A phenylalanine lies midway along a strand of the target, a HIT domain-containing protein from Candidatus Woesearchaeota, and the starting nanobody was modelled with its CDR3 running alongside that strand. All structures and outcomes here were computed, and none has been tested in the laboratory.

Target sequence: MKDPYAHLNIRSFTFWDLYLHEQQYPYVGRSYAWAKRDANTVLEITAQEREELYTLIIPAWWKVLKQLFNPDRPNIACFGNEAPHLHYHLIPRYRHNVFVQGIPFTDPKPDKNYAPYEKRVLPVEVLCHIKEEMQSTIEKIVEELVSSQGDKTSFK

Starting nanobody: QVQLQESGGGLVQPGGSLRLSCSASGSIFSKLSMGWYRQALGKQRELVANISSRGYTYYIDSVKGRFTISRDNAKNMVYLQMNSLKPEDTAVYFCNAMSAFSVEGDDSGAYWGQGTQVTVSS

Residues are numbered sequentially along each chain, not by an antibody scheme. That phenylalanine is the target's Phe99. CDR3 made backbone hydrogen bonds to it and to the target's Asn97 and Gln101, and reached the helices bearing Phe69 and His129. CDR2 covered the target's Gln101 to Ile103. Replacements were always made in the binder, on the current lead, which at first was the starting design.

The first variant had glycine in place of Ser53, a CDR2 residue that grazed the target's Gln101, and proline in place of Ser102, which in CDR3 made the backbone bond to Phe99. Predicted affinity turned out far lower, and no reliable pose emerged. Proline has no amide hydrogen to donate and may have broken the strand pairing, though the glycine could also have contributed.

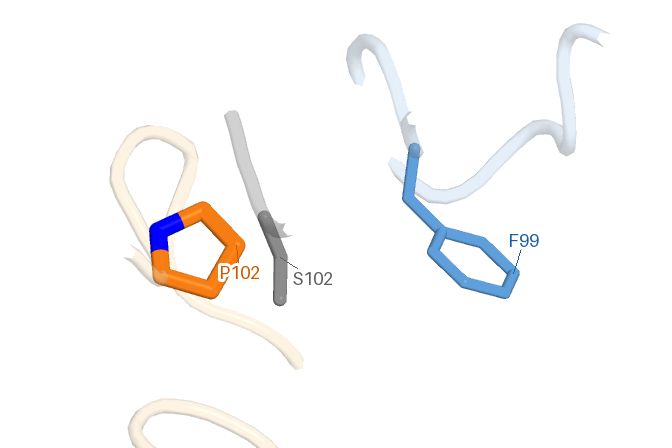
Proline in place of Ser102, overlaid on the earlier pose by the target's Phe99, with the old side chain gray, the new one orange and the target blue. The close-ups each come from a single predicted structure, whose polar contacts are dashed; the text counts only contacts that most of the models share.

Next came isoleucine in place of Tyr56, which in CDR2 lay against the target's Ile103 and Pro123, and tyrosine in place of Ser102, the backbone partner of Phe99. With these, predicted affinity rose sharply, and the variant became the current lead. Ile56 met the target's Pro123 and Glu125, while Tyr102 kept the backbone bond and added side-chain contact with Phe99. Burying two aromatic rings together is a plausible gain, but the credit could not be divided.

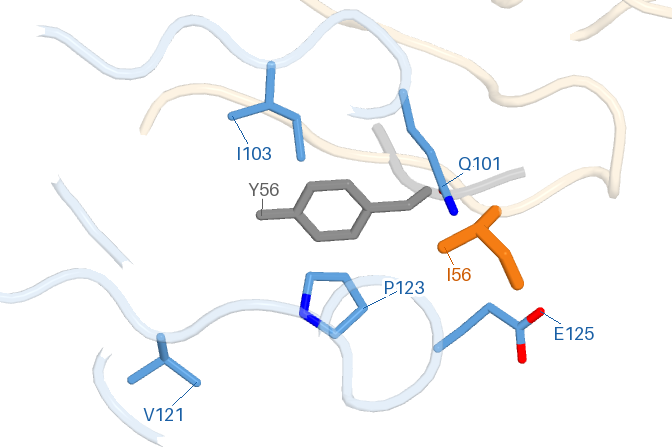
Isoleucine in place of Tyr56, near the target's Ile103, Pro123 and Glu125.

Isoleucine in place of Ala100, which was backbone-bonded to the target's Gln101, was paired with leucine in place of Tyr102, which lay on Phe99. In silico, affinity declined steeply relative to the current lead. No dependable pose was found; crowding at 100 or loss of the ring at 102 might explain it.

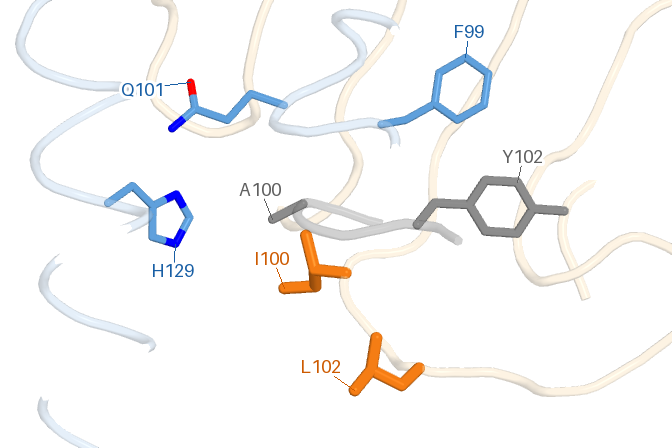
Isoleucine in place of Ala100 and leucine in place of Tyr102, overlaid on the earlier pose by the target's Phe99, Gln101 and His129.

Another variant had valine in place of Ile56, which touched the target's Pro123 and Glu125, and leucine in place of Val103, a CDR3 residue against the target's Phe69 and His96. Its computed affinity seemed about the same, and the lead was kept. Val56 held both contacts, and Leu103 stayed on Phe69 while exchanging His96 for Val98. Both sites apparently tolerated a modest change in aliphatic size.

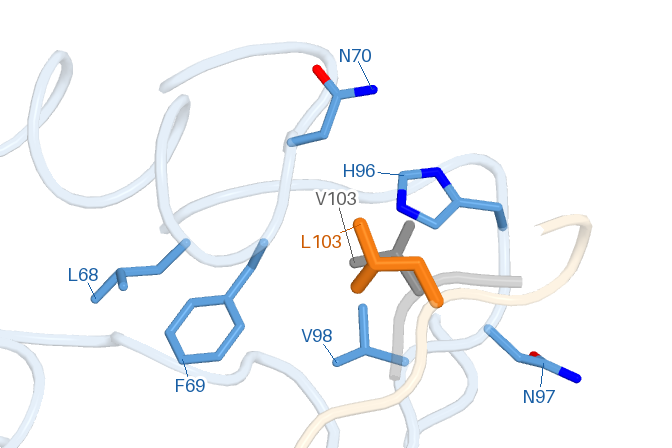
Leucine in place of Val103, near the target's Phe69, His96 and Val98.

Valine in place of Ile56, beside the target's Pro123 and Glu125, was then combined with isoleucine in place of Tyr102, the partner of Phe99. The pair shifted predicted binding very unfavorably. Both residues kept their partners, so the contacts did not explain the drop. Since Val56 had just been tolerated, suspicion fell on the loss of the tyrosine.

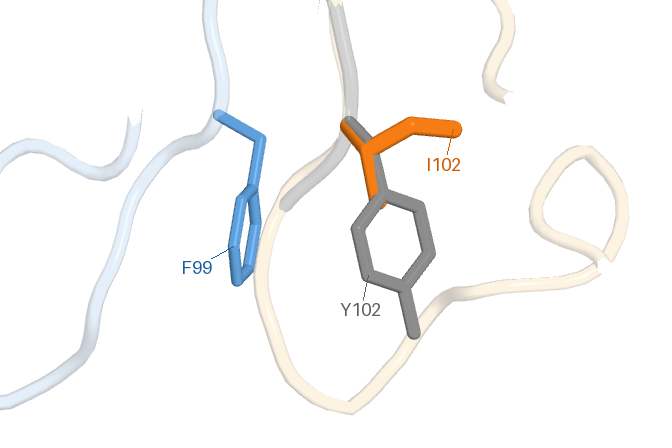
Isoleucine in place of Tyr102, beside the target's Phe99.

Lysine went in place of Asn50, a CDR2 residue that bonded to the target's Gln101 backbone and touched Gly102, and tyrosine in place of Glu104, which in CDR3 bonded to the target's Asn97 backbone. This binder was predicted to bind far less avidly and had no credible pose. Either larger side chain may have been hard to fit so near the target's main chain.

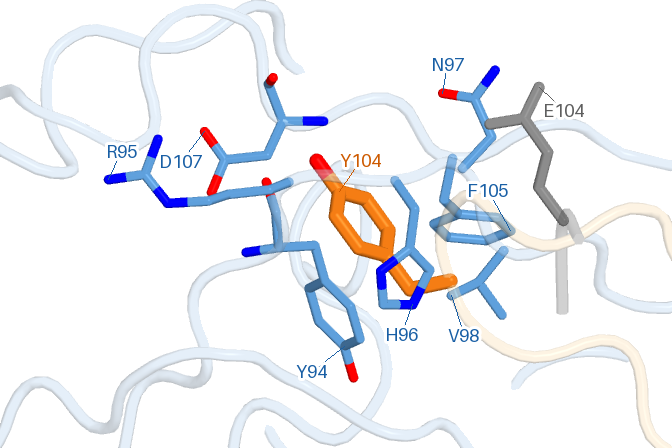
Tyrosine in place of Glu104, overlaid on the earlier pose by the target's His96, Asn97 and Val98.

Leucine in place of Ile56, next to the target's Pro123 and Glu125, came with glutamate in place of Tyr102, on Phe99. Predicted affinity turned out much lower, without a trustworthy pose. A carboxylate would be a poor cover for a phenyl ring, although the leucine was not tested separately.

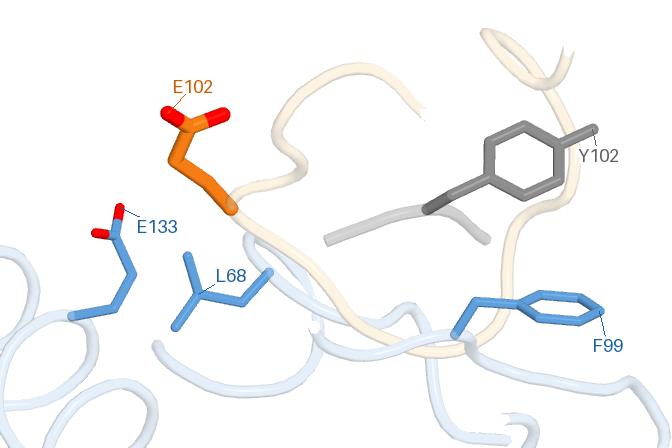
Glutamate in place of Tyr102, overlaid on the earlier pose by the target's Leu68, Phe99 and Glu133.

Serine in place of Ala100, the backbone partner of the target's Gln101, was tried alone. Affinity was expected to hold steady, and the alanine stayed. Ser100 preserved the backbone bond and added a hydrogen bond to the target's His129, which perhaps only repaid the cost of taking a hydroxyl out of water.

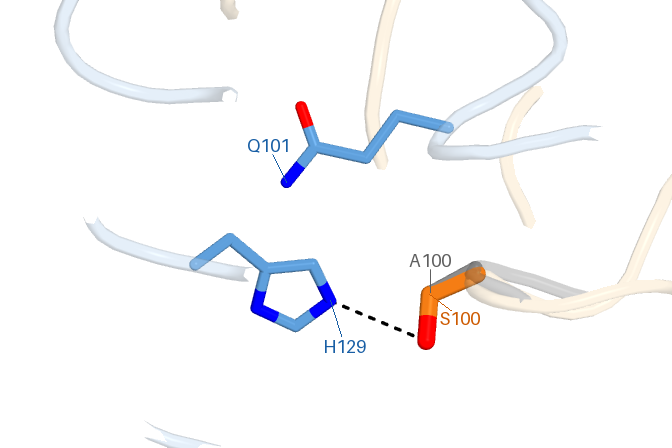
Serine in place of Ala100, near the target's Gln101 and His129.

Glutamate in place of Tyr58, a CDR2 residue resting on the target's Ile103, accompanied aspartate in place of Ala100, opposite Gln101. In silico, affinity fell far below that of the current lead, and the pose became unreliable. Both replacements put charge where uncharged groups had met the target, probably at a desolvation cost.

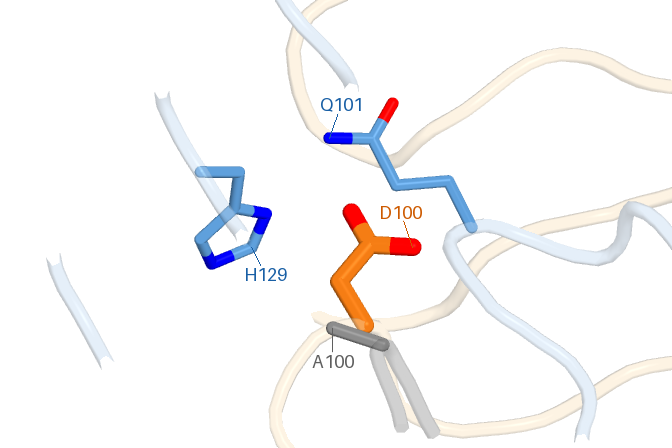
Aspartate in place of Ala100, overlaid on the earlier pose by the target's Gln101 and His129.

Arginine was put in place of Phe101, the CDR3 residue lodged among the target's Phe69, Val100, His129, Ile130 and Glu133. Predicted affinity seemed much the same, so the lead did not change. Arg101 touched the target's Leu68 and Phe69, bonded to the Leu68 backbone and formed a salt bridge with Glu133. These polar gains may have offset the lost hydrophobic burial.

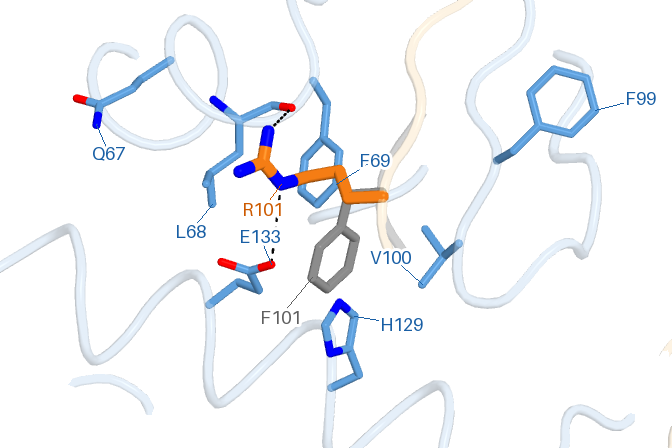
Arginine in place of Phe101, near the target's Leu68, Phe69, His129 and Glu133.

In CDR2, threonine in place of Asn50, which bonded to the target's Gln101 backbone, was joined by glutamate in place of Arg54, which in the current lead formed a salt bridge with the target's Glu125. Together they shifted predicted binding favorably, and this became the current lead. Thr50 bonded to the target's Gly102 backbone instead, and Glu54 to His129. The binder's Ile56 left Pro123 and Glu125, and its Tyr58 gained the target's Pro104. CDR2 appeared to have reseated, and either replacement could have been responsible.

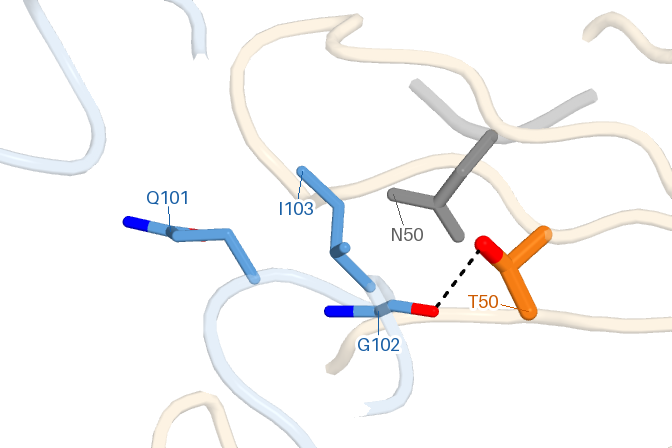
Threonine in place of Asn50, beside the target's Gln101, Gly102 and Ile103.

Arginine in place of Glu54, which bonded to the target's His129, was tried with serine in place of Tyr102, on Phe99. The binder was predicted to bind much less avidly. Arg54 found no lasting partner, and the binder's Thr50 lost its bond to Gly102. Ser102 still bonded to and touched Phe99, but presumably covered less of it. Neither reversion was isolated.

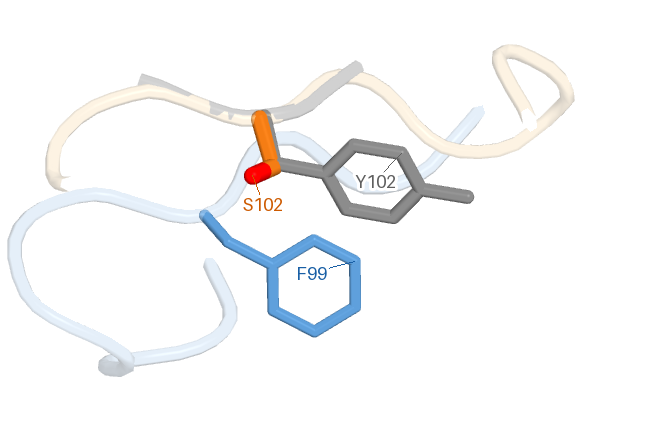
Serine in place of Tyr102, beside the target's Phe99.

Isoleucine was then put in place of Phe101, in the target's pocket between Phe69 and His129. Predicted affinity turned out higher, making this the current lead. Ile101 kept Phe69, His129 and Glu133 but no longer reached Val100 or Ile130, and the binder's Ile56 gained the target's Gln101. A compact, beta-branched residue may have favored the extended shape of CDR3 or let it sit closer.

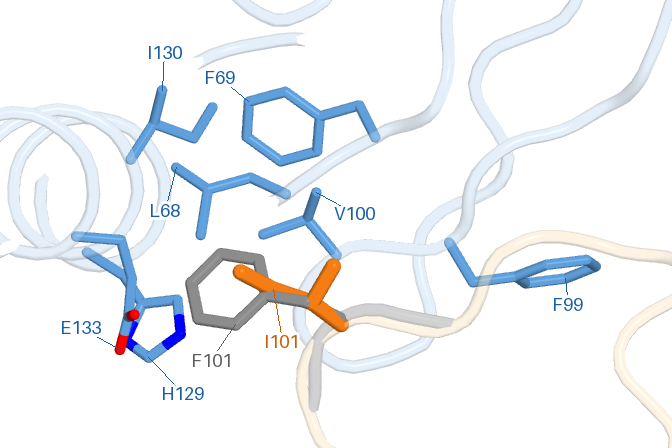
Isoleucine in place of Phe101, among the target's Phe69, Val100, His129, Ile130 and Glu133.

Asparagine in place of Thr50, bonded to the target's Gly102, was paired with leucine in place of Ile101, against Phe69, His129 and Glu133. Affinity was expected to fall with this pair. Asn50 returned to the target's Gln101 backbone, and Leu101 touched only Leu68 and Phe69. Either the altered CDR2 seating or the departure from the His129 helix could account for the loss.

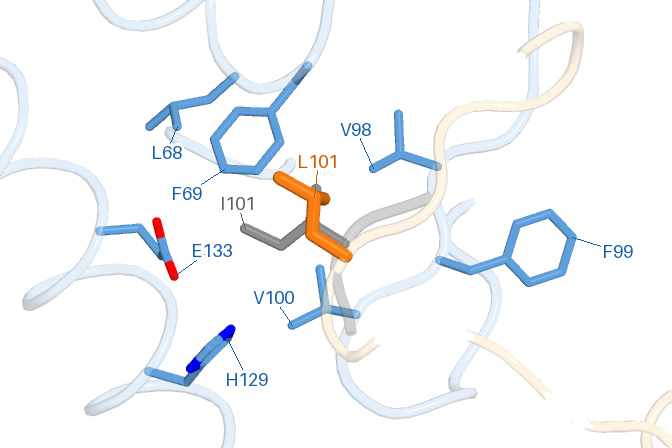
Leucine in place of Ile101, near the target's Leu68, Phe69, His129 and Glu133.

Isoleucine went in place of Met98, a CDR3 residue against the target's Phe99. In silico, affinity was on par with the current lead, which was retained. Ile98 made the same contact, suggesting that either hydrophobic side chain would serve.

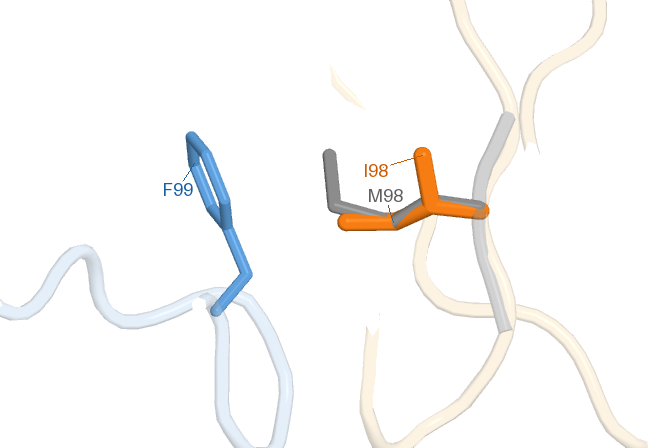
Isoleucine in place of Met98, beside the target's Phe99.

Threonine in place of Ser33, which in CDR1 brushed the target's Gln101 and Gly102, came with glycine in place of Val103, on the target's Phe69 and His96. Computed affinity seemed far lower, and no convincing pose remained. Glycine would remove a hydrophobic contact and loosen CDR3, though crowding by the threonine could not be excluded.

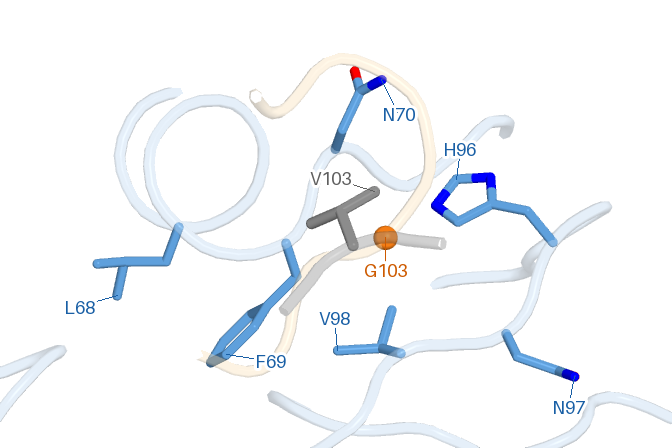
Glycine in place of Val103, overlaid on the earlier pose by the target's Phe69, His96 and Val98.

Tyrosine alone was put in place of Ile56, which now lay on the target's Gln101 and Ile103. It shifted predicted binding strongly for the worse. Tyr56 touched the target's Ile103 and Pro123 but not Gln101. The ring probably fitted this surface less well than a small branched group, which suggested that Ile56 had contributed to the earlier gain.

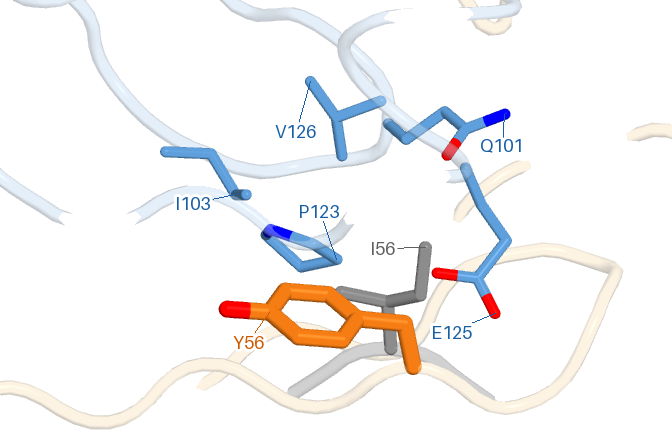
Tyrosine in place of Ile56, near the target's Gln101, Ile103 and Pro123.

Tyrosine in place of Ile56, on the target's Gln101 and Ile103, was also combined with asparagine in place of Thr50, bonded to Gly102. This binder was predicted to bind less avidly, though the drop was smaller than with tyrosine alone. Tyr56 touched only the target's Glu125, Asn50 bonded to the Gln101 backbone, and the binder's Ile101 lost His129. The milder penalty hinted that positions 50 and 56 were coupled.

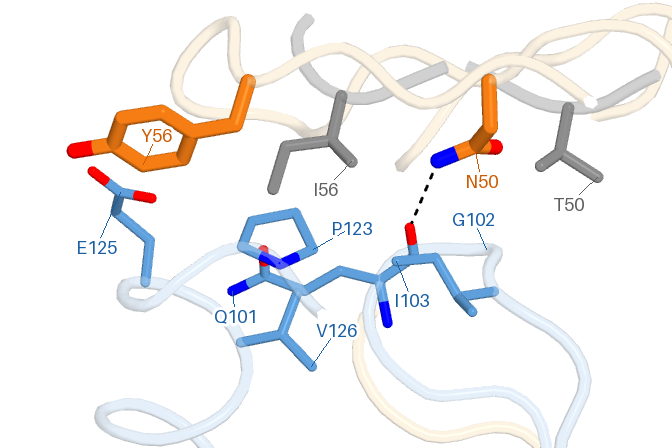
Tyrosine in place of Ile56 and asparagine in place of Thr50, near the target's Gln101, Gly102, Ile103 and Glu125.

The best design overall carried Thr50, Glu54, Ile56, Ile101 and Tyr102. Its modelled interface was confident, and its predicted binding was far better than that of the start.

Final sequence: QVQLQESGGGLVQPGGSLRLSCSASGSIFSKLSMGWYRQALGKQRELVATISSEGITYYIDSVKGRFTISRDNAKNMVYLQMNSLKPEDTAVYFCNAMSAIYVEGDDSGAYWGQGTQVTVSS

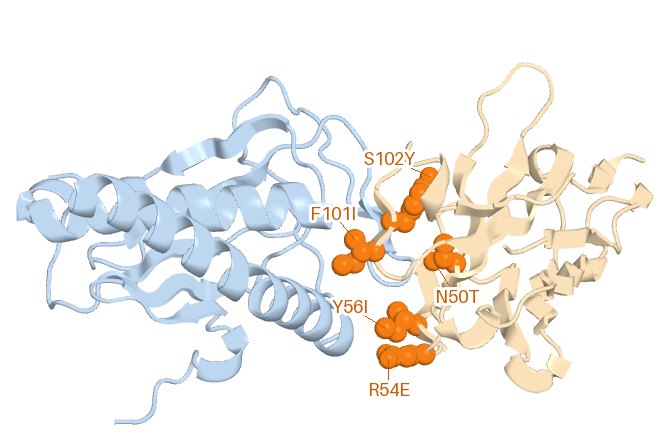
The final complex, with the target pale blue, the binder pale orange and the side chains that differ from the start as orange spheres.

The predictions favored a CDR3 whose positions 100, 102 and 104 paired through the backbone with the target's Gln101, Phe99 and Asn97. Along it they favored methionine or isoleucine at 98 and tyrosine at 102, both against Phe99, with alanine or serine at 100. Isoleucine did best at 101, between the target's Phe69 and His129, and valine or leucine suited 103. In CDR2 they favored isoleucine over tyrosine at 56, with Tyr58 retained against the target's Pro104. Thr50 and Glu54 were favored only as a pair, and Glu54 showed no steady contact in the final model.

The main things to avoid were tyrosine at binder position 56 and giving up Tyr102, since every variant that removed it fared far worse, although each had a second replacement. Proline at 102, bulk or charge at 100, lysine at 50, glutamate at 58, glycine at 103 and tyrosine at 104 were also suspect, on evidence from paired replacements alone.